Client: This site on a bacterial flavoprotein domain-containing protein is mostly hydrocarbon, spread over strands and helices. How does a nanobody cover such a greasy surface and still meet the backbone's need for hydrogen bonds?

The target: MFDILVLLPCTGNTIAKLANGITDTPALMAAKAHLRNNRPLLISLSTNDALGMNMKNIGILMNTKHIFFIPFAQDNPGKKPNSMISHTELLIPSIEAALEGRQIQPVIGGAPCVE

The starting nanobody, numbered sequentially along the chain: QVQLVESGGGLVQAGGSLRLSCAVSGRTSSTFAVGWFRQAPGKEREFVATIRWSSGDTLYADSVKGRFTISRDTAKNMVFLQMNSLKIEDTALYYCAVLPFLLVGGPSDENVYQYWGQGTQVTVSS

This is the structural model for those sequences.
Amino acid sequence: MFDILVLLPCTGNTIAKLANGITDTPALMAAKAHLRNNRPLLISLSTNDALGMNMKNIGILMNTKHIFFIPFAQDNPGKKPNSMISHTELLIPSIEAALEGRQIQPVIGGAPCVE
Amino acid sequence: QVQLVESGGGLVQAGGSLRLSCAVSGRTSSTFAVGWFRQAPGKEREFVATIRWSSGDTLYADSVKGRFTISRDTAKNMVFLQMNSLKIEDTALYYCAVLPFLLVGGPSDENVYQYWGQGTQVTVSS
């Protein structure tokens, strides 16, 4: 069994099913098995409804032990106001943090820190 | 903590064949997949093929399907890329790479591979 499971990309449907305990796909079954063994699950969010109906599901998962996120942000706030996507260049640092039980910060952000 | 050494590159005429090898050493116990990528001069690195270590399941880039075959030898910790019907556009520096964690998703994304070899040059002439 591997030390960490990475869902990349993790779609809105997968987010919703995971948050609600639905395990009707091989991906969701693997995630449930990993969490059952107290091993980290790293989510690379990619969904058009992150700030819509899926916001509650993202909140559930962010408050779930052993679940961590690659930092994410709105990709196109002008044309896709509810869409969010992960900064996949932060994959390896996110894995390293998750293996230590830490959520890499900042977890939500679109641009560098504003001065 | 994982070292990769590619070999088998060289000069070959169009239509010819080469077999690349990748020796994986160091801490190899958590290998999920081993992939081949290539970079032609002036171009970005691109996915060629990957093989899942436990199952032998493969995935190929559309540009190489039917011509290239990836395989592995789990006893020797070796991965191979058999390249047939080579074209001039296959000229590139070829890298093997290791994915050392459980992935549900796209194993063709170079960003999911943590360890990389130095590359072996393949040059296809007319």
């Amino acid at each position: 069994m591997f030390d960490i499971l990475v869902l990349l990309p993790c779609t809105g449907n997968t987010i919703a099913k995971l948050a609600n305990g639905i395990t009707d796909t091989p991906a969701l079954m693997a995630a449930k098995a990993h969490l059952r063994n107290n091993r980290p699950l790293l989510i690379s969010l990619s969904t058009n409804d992150a700030l819509g109906m899926n916001m509650k599901n993202i909140g559930i998962l962010m408050n779930t032990k052993h679940i961590f996120f690659i930092p994410f942000a709105q990709d196109n706030p002008g044309k896709k106001p509810n869409s969010m996507i992960s900064h996949t260049e932060l994959l390896i640092p996110s894995i390293e943090a998750a293996l230590e039980g830490r959520q890499i910060q900042p977890v939500i952000g679109g641009a560098p820190c504003v001065e | 903590q994982v070292q990769l050494v590619e070999s088998g590159g060289g000069l070959v005429q169009a239509g010819g064949s080469l077999r690349l090898s990748c020796a994986v050493s160091g801490r190899t116990s958590s290998t999920f997949a081993v992939g081949w990528f290539r970079q032609a001069p002036g171009k970005e690195r691109e996915f060629v093929a990957t093989i899942r270590w436990s199952s032998g399941d493969t995935l190929y880039a559309d540009s190489v399907k039917g011509r290239f075959t990836i395989s592995r030898d789990t006893a020797k910790n070796m991965v191979f890329l058999q390249m047939n019907s080579l074209k001039i556009e296959d000229t590139a520096l070829y890298y093997c790479a290791v994915l050392p964690f459980l992935l549900v998703g796209g194993p063709s994304d170079e960003n999911v591979y943590q360890y990389w070899g130095q590359g072996t040059q393949v040059t296809v002439s007319s």

Consultant: Every structure and binding outcome here is computed, and none is measured. The starting CDR3 loop lies along a target strand, with binder Leu102, Val104 and Gly106 making backbone hydrogen bonds to target Ile4, Val6 and Leu8. CDR1 rests against target Phe2.

Client: What about changing binder Val104 to Met?

Consultant: Besides its backbone bonds, the valine packs against target Leu7 and Ala27. Predicted affinity falls sharply, and no reliable pose emerges. A flexible chain may brace the strand less well here, though that is conjecture.

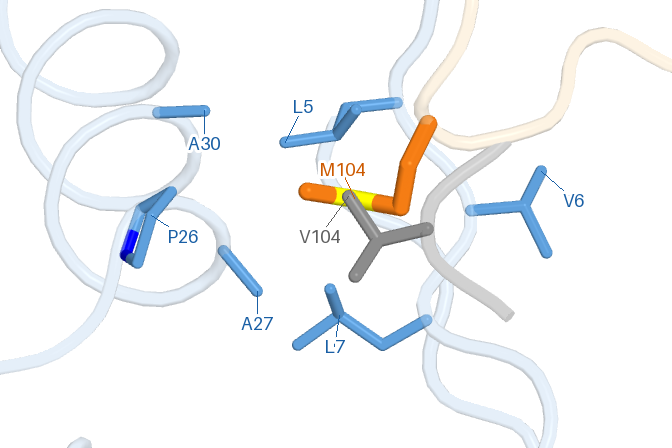
Val104 to Met near target Leu7 and Ala27, with the old side chain gray, the new one orange and target residues blue. Throughout, dashed lines are the polar contacts of just the one model drawn; the discussion ignores those that don't recur across predictions.

Client: And Phe101 to Tyr, Val104 to Ile and Gly105 to Pro together?

Consultant: Phe101 covers target Val6 and Ile95, Val104 sits as before, and Gly105 grazes target Leu8. This mutant is far inferior by the score, with no dependable pose. Proline could distort the paired backbone, but the three changes cannot be separated.

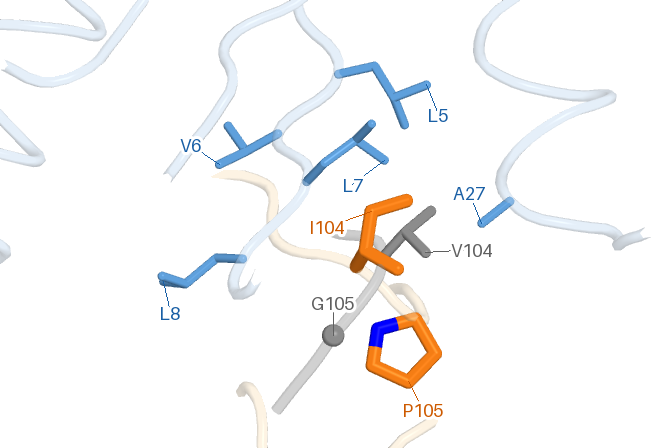
Val104 to Ile and Gly105 to Pro beside the target strand from Leu5 to Leu8.

Client: How does Leu102 to Tyr fare?

Consultant: The leucine's side chain touches target Phe2 and Leu5. Predicted affinity is essentially unchanged, so the starting design remains the incumbent, our running best. Tyrosine keeps the contacts and backbone bonds and reaches target Ala30, suggesting spare room that brings little reward.

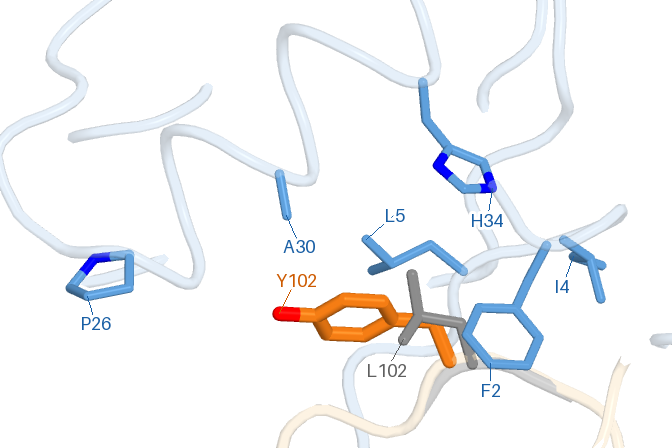
Leu102 to Tyr among target Phe2, Leu5 and Ala30.

Client: What of Val112 to Thr?

Consultant: Val112 lies against target Leu8 and Leu91. The change is expected to reduce affinity greatly, and the pose becomes uncertain. Threonine has nearly the same shape, so the likely cost is putting a hydroxyl between two leucines.

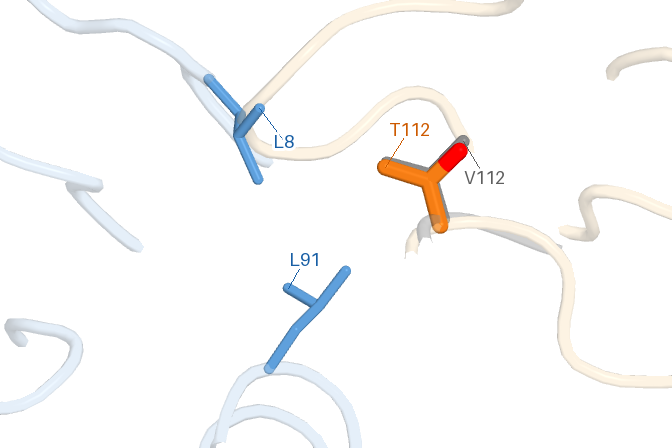
Val112 to Thr, overlaid on the earlier pose, with target Leu8 and Leu91.

Client: Suppose Phe101 to Tyr is made alone?

Consultant: That is the ring on target Val6 and Ile95. Predicted affinity rises, and this mutant becomes the incumbent. Tyrosine retains both contacts and adds target Ile4, although binder Gly106 loses its bond to target Leu8. The longer side chain may cover the patch better.

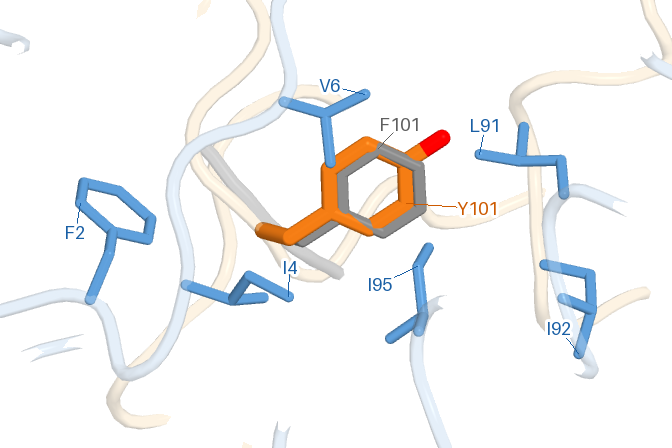
Phe101 to Tyr near target Ile4, Val6 and Ile95.

Client: With Tyr101 in place, what does Val104 to Met do?

Consultant: The valine still contacts target Leu7 and Ala27. Methionine is again predicted to diminish binding severely, leaving no trustworthy pose. Tyr101 is evidently not enough to accommodate it.

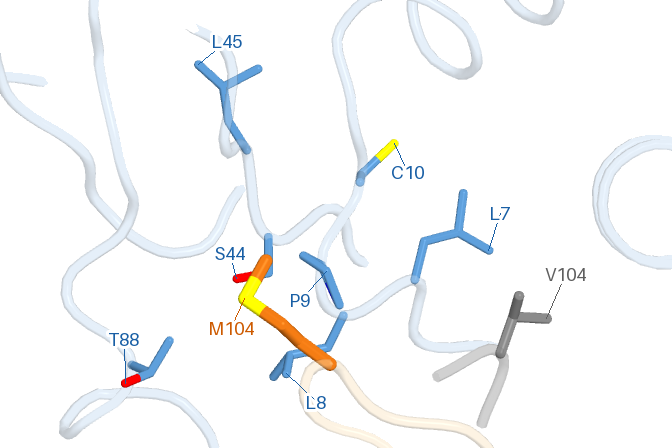
Val104 to Met, overlaid on the earlier pose, near target Leu7, Leu8 and Pro9.

Client: And Pro100 to Thr?

Consultant: This proline only brushes target Phe2. Predicted affinity drops steeply, with no clear placement of the binder. So faint a contact cannot explain that; proline's rigidity may help shape this version of the loop.

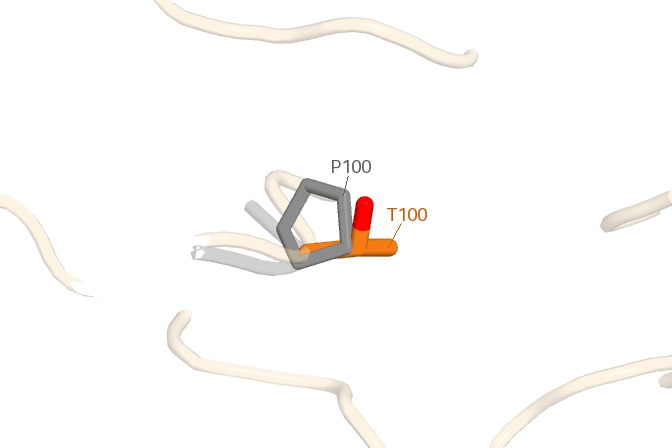
Pro100 to Thr, with no target residue close enough to draw.

Client: How about Tyr101 to Leu?

Consultant: The tyrosine spans target Ile4, Val6 and Ile95. By the score, leucine is far inferior, and its pose is unresolved. Hydrophobicity alone seems insufficient, perhaps because the patch needs a broad, flat ring.

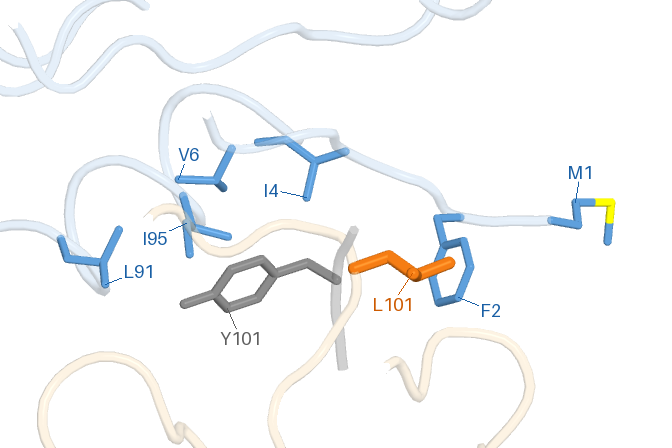
Tyr101 to Leu, overlaid on the earlier pose, with target Ile4, Val6 and Ile95.

Client: What happens with Arg27 to Ser, Phe32 to Leu and Tyr101 to Ser?

Consultant: In CDR1, Arg27 forms a salt bridge with target Asp3 and Phe32 meets target Phe2, while Tyr101 covers its hydrophobic patch. Together the changes are expected to reduce affinity drastically. No credible pose remains. A charge pair and two rings disappear at once, so the blame cannot be apportioned.

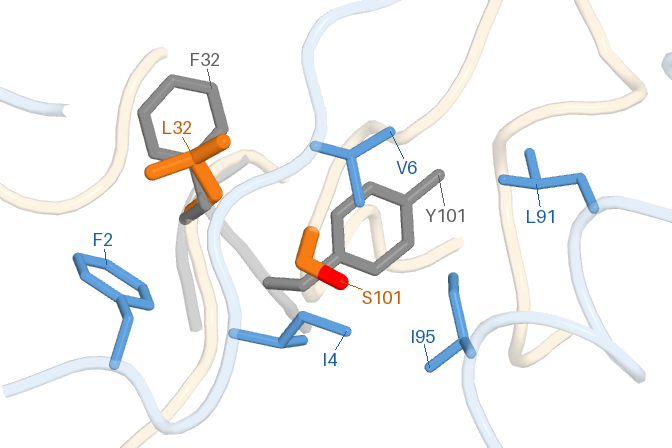
Tyr101 to Ser and Phe32 to Leu, overlaid on the earlier pose, near target Phe2, Val6 and Ile95.

Client: And combining Pro100 to Thr, Val104 to Met and Asp109 to Ser?

Consultant: Pro100 skims target Phe2, Val104 touches target Leu7 and Ala27, and Asp109 has no lasting target contact. The combination is predicted to boost binding, and all three changes enter the incumbent. Met104 keeps the valine's contacts and backbone bonds and adds target Leu5. Thr100 and Ser109 gain no contacts, and binder Val112 leaves target Leu8. Since Thr100 and Met104 each fare badly alone, the changes seem interdependent, perhaps through loop shape, and none earns the credit individually.

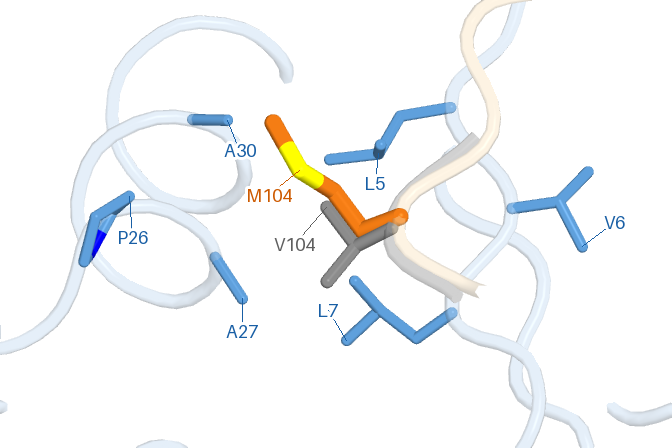
Val104 to Met among target Leu5, Leu7 and Ala27.

Client: What about Ser30 to Arg, Tyr101 to Ser and Leu102 to Ile?

Consultant: Ser30 now just grazes target Phe2, Tyr101 covers target Ile4, Val6 and Ile95, and Leu102 meets target Phe2 and Leu5. Predicted affinity falls a long way, without a convincing pose. Losing the ring is a plausible cause, but either companion change could contribute.

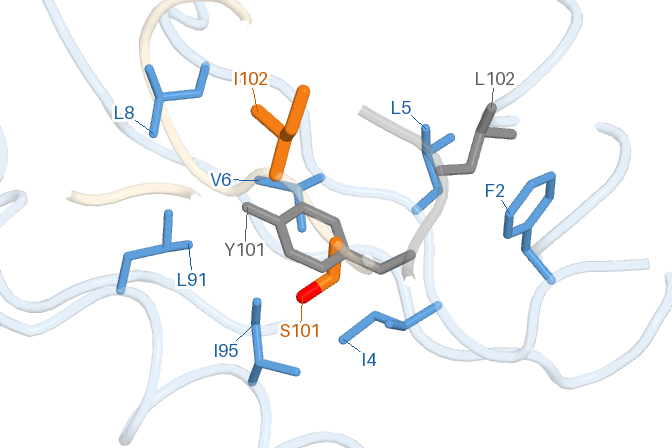
Leu102 to Ile and Tyr101 to Ser, overlaid on the earlier pose, near target Phe2, Leu5 and Val6.

Client: And Tyr101 to Asp?

Consultant: This replaces the ring on those same three aliphatic residues. The mutant is much inferior by the score and has no settled pose. A short, charged side chain would probably cover little and be costly to strip of water.

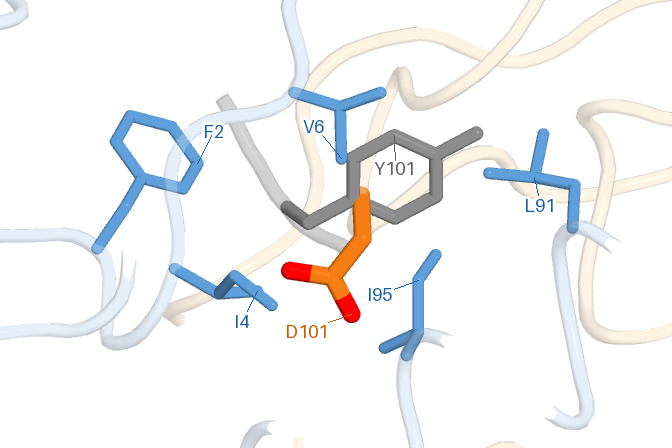
Tyr101 to Asp, overlaid on the earlier pose, with target Ile4, Val6 and Ile95.

Client: What does Phe32 to Leu do by itself?

Consultant: Binder Phe32 rests on target Phe2. Leucine is predicted to diminish binding greatly, and the binder's position becomes doubtful. Contact between the two aromatic rings may matter, or Phe32 may support the neighboring loop.

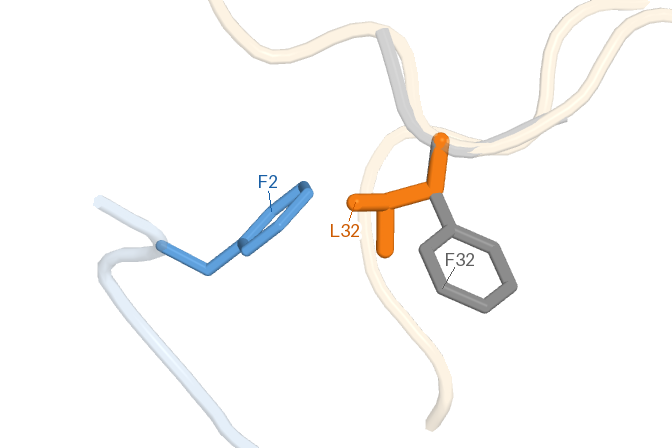
Phe32 to Leu, overlaid on the earlier pose, beside target Phe2.

Client: How does Leu102 to Met compare?

Consultant: Leucine still sits against target Phe2 and Leu5. The two are about level by the score, so leucine stays. Like tyrosine, methionine preserves the contacts and backbone bonds and reaches target Ala30, again without evident benefit.

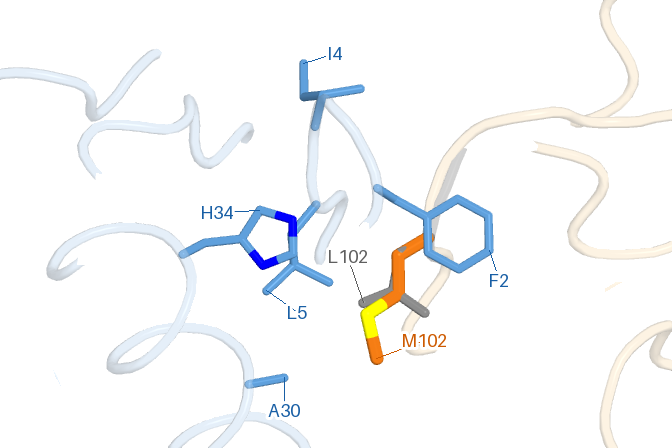
Leu102 to Met among target Phe2, Leu5 and Ala30.

Client: And Asn111 to Ile?

Consultant: The asparagine lightly touches target Thr88, Glu89, Leu91 and Ile92. This change is expected to enhance affinity and joins the incumbent. Isoleucine packs against Thr88, so one firm nonpolar contact probably outweighs several glancing ones from an amide.

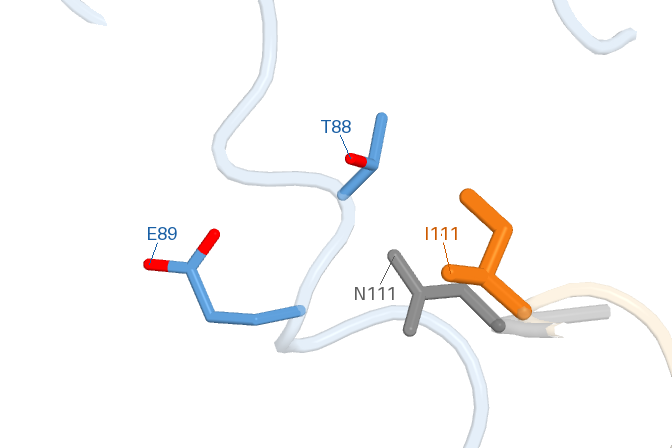
Asn111 to Ile beside target Thr88 and Glu89.

Client: What if we now change Tyr101 to Phe?

Consultant: In this incumbent, the tyrosine contacts target Val6 and Ile95. Predicted affinity falls markedly. Phenylalanine touches the same two residues, so the contacts offer no explanation. The hydroxyl appears to matter, although no hydrogen bond from it to the target is evident.

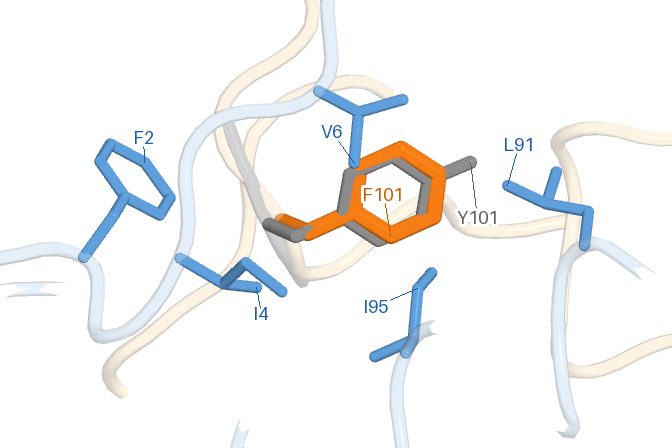
Tyr101 to Phe near target Val6 and Ile95.

Client: And Leu102 to Val?

Consultant: Leu102 packs against target Phe2 and Leu5 and bonds to the backbone of target Ile4 and Val6. Valine is far inferior by the score. The pose shifts, the residue loses all steady target contact, and binder Gln114 leaves target Ile92. As tyrosine and methionine are tolerated, valine is probably too short or branches too close to the backbone.

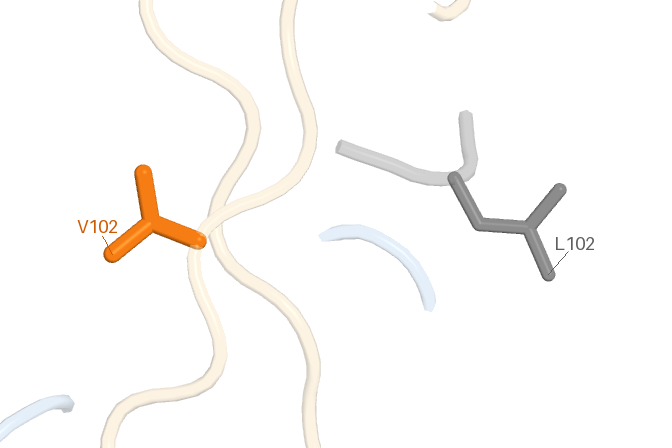
Leu102 to Val, with the old binder overlaid on the new pose and no target residue close enough to draw.

Client: What about Gly105 to Ser?

Consultant: The glycine makes only fleeting contact with target Leu8. Serine is expected to reduce affinity and is not kept. It hydrogen-bonds to the Leu8 backbone, and binder Met104 gains target Pro26, but Met104 loses its backbone bonds to target Val6 and Leu8. The new bond seems a poor trade for that strand pairing.

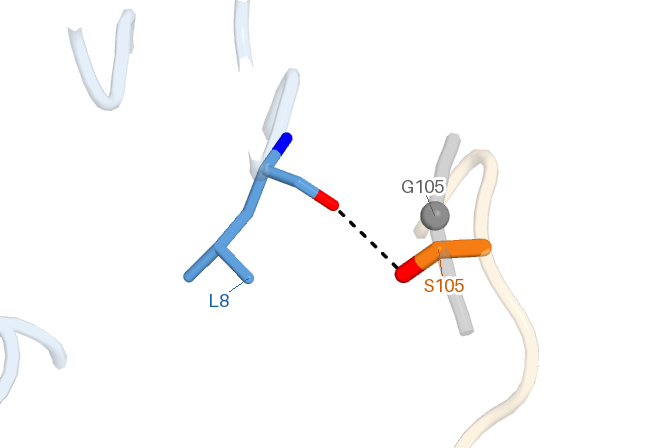
Gly105 to Ser beside target Leu8.

Client: Which design comes out best overall?

Consultant: The one carrying Pro100 to Thr, Phe101 to Tyr, Val104 to Met, Asp109 to Ser and Asn111 to Ile. Its predicted affinity is far above the starting design's, and its interface is modelled with confidence.

Its sequence: QVQLVESGGGLVQAGGSLRLSCAVSGRTSSTFAVGWFRQAPGKEREFVATIRWSSGDTLYADSVKGRFTISRDTAKNMVFLQMNSLKIEDTALYYCAVLTYLLMGGPSSEIVYQYWGQGTQVTVSS

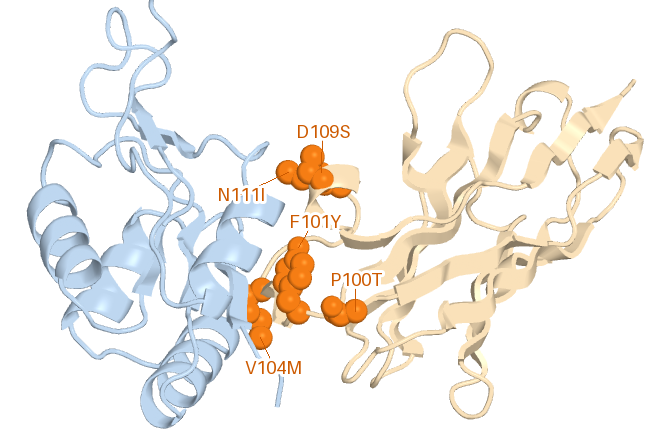
The final complex, with the target pale blue, the binder pale orange and the changed side chains as orange spheres.

Client: So what does this target want from a binder?

Consultant: The predictions favor a CDR3 that pairs with target Ile4, Val6 and Leu8 through the backbone of binder positions 102 and 104, with hydrophobic side chains on both sides. Position 101 prefers tyrosine over target Val6 and Ile95, beside Leu103 on Val6. Position 102 accepts leucine, methionine or tyrosine against target Phe2 and Leu5. Met104 suits target Leu5, Leu7 and Ala27, but is favored only alongside Thr100 and Ser109.

Around that core, the predictions favor binder Phe32 on target Phe2, Ile111 on target Thr88 and Val112 on target Leu91, while binder Ser30 and Gln114 also contact target Phe2 and Ile92, respectively. They argue against replacing Tyr101 or Phe32, shortening Leu102 to valine, putting a hydroxyl at 112, or trading Gly105 for a side chain that disturbs the backbone pairing.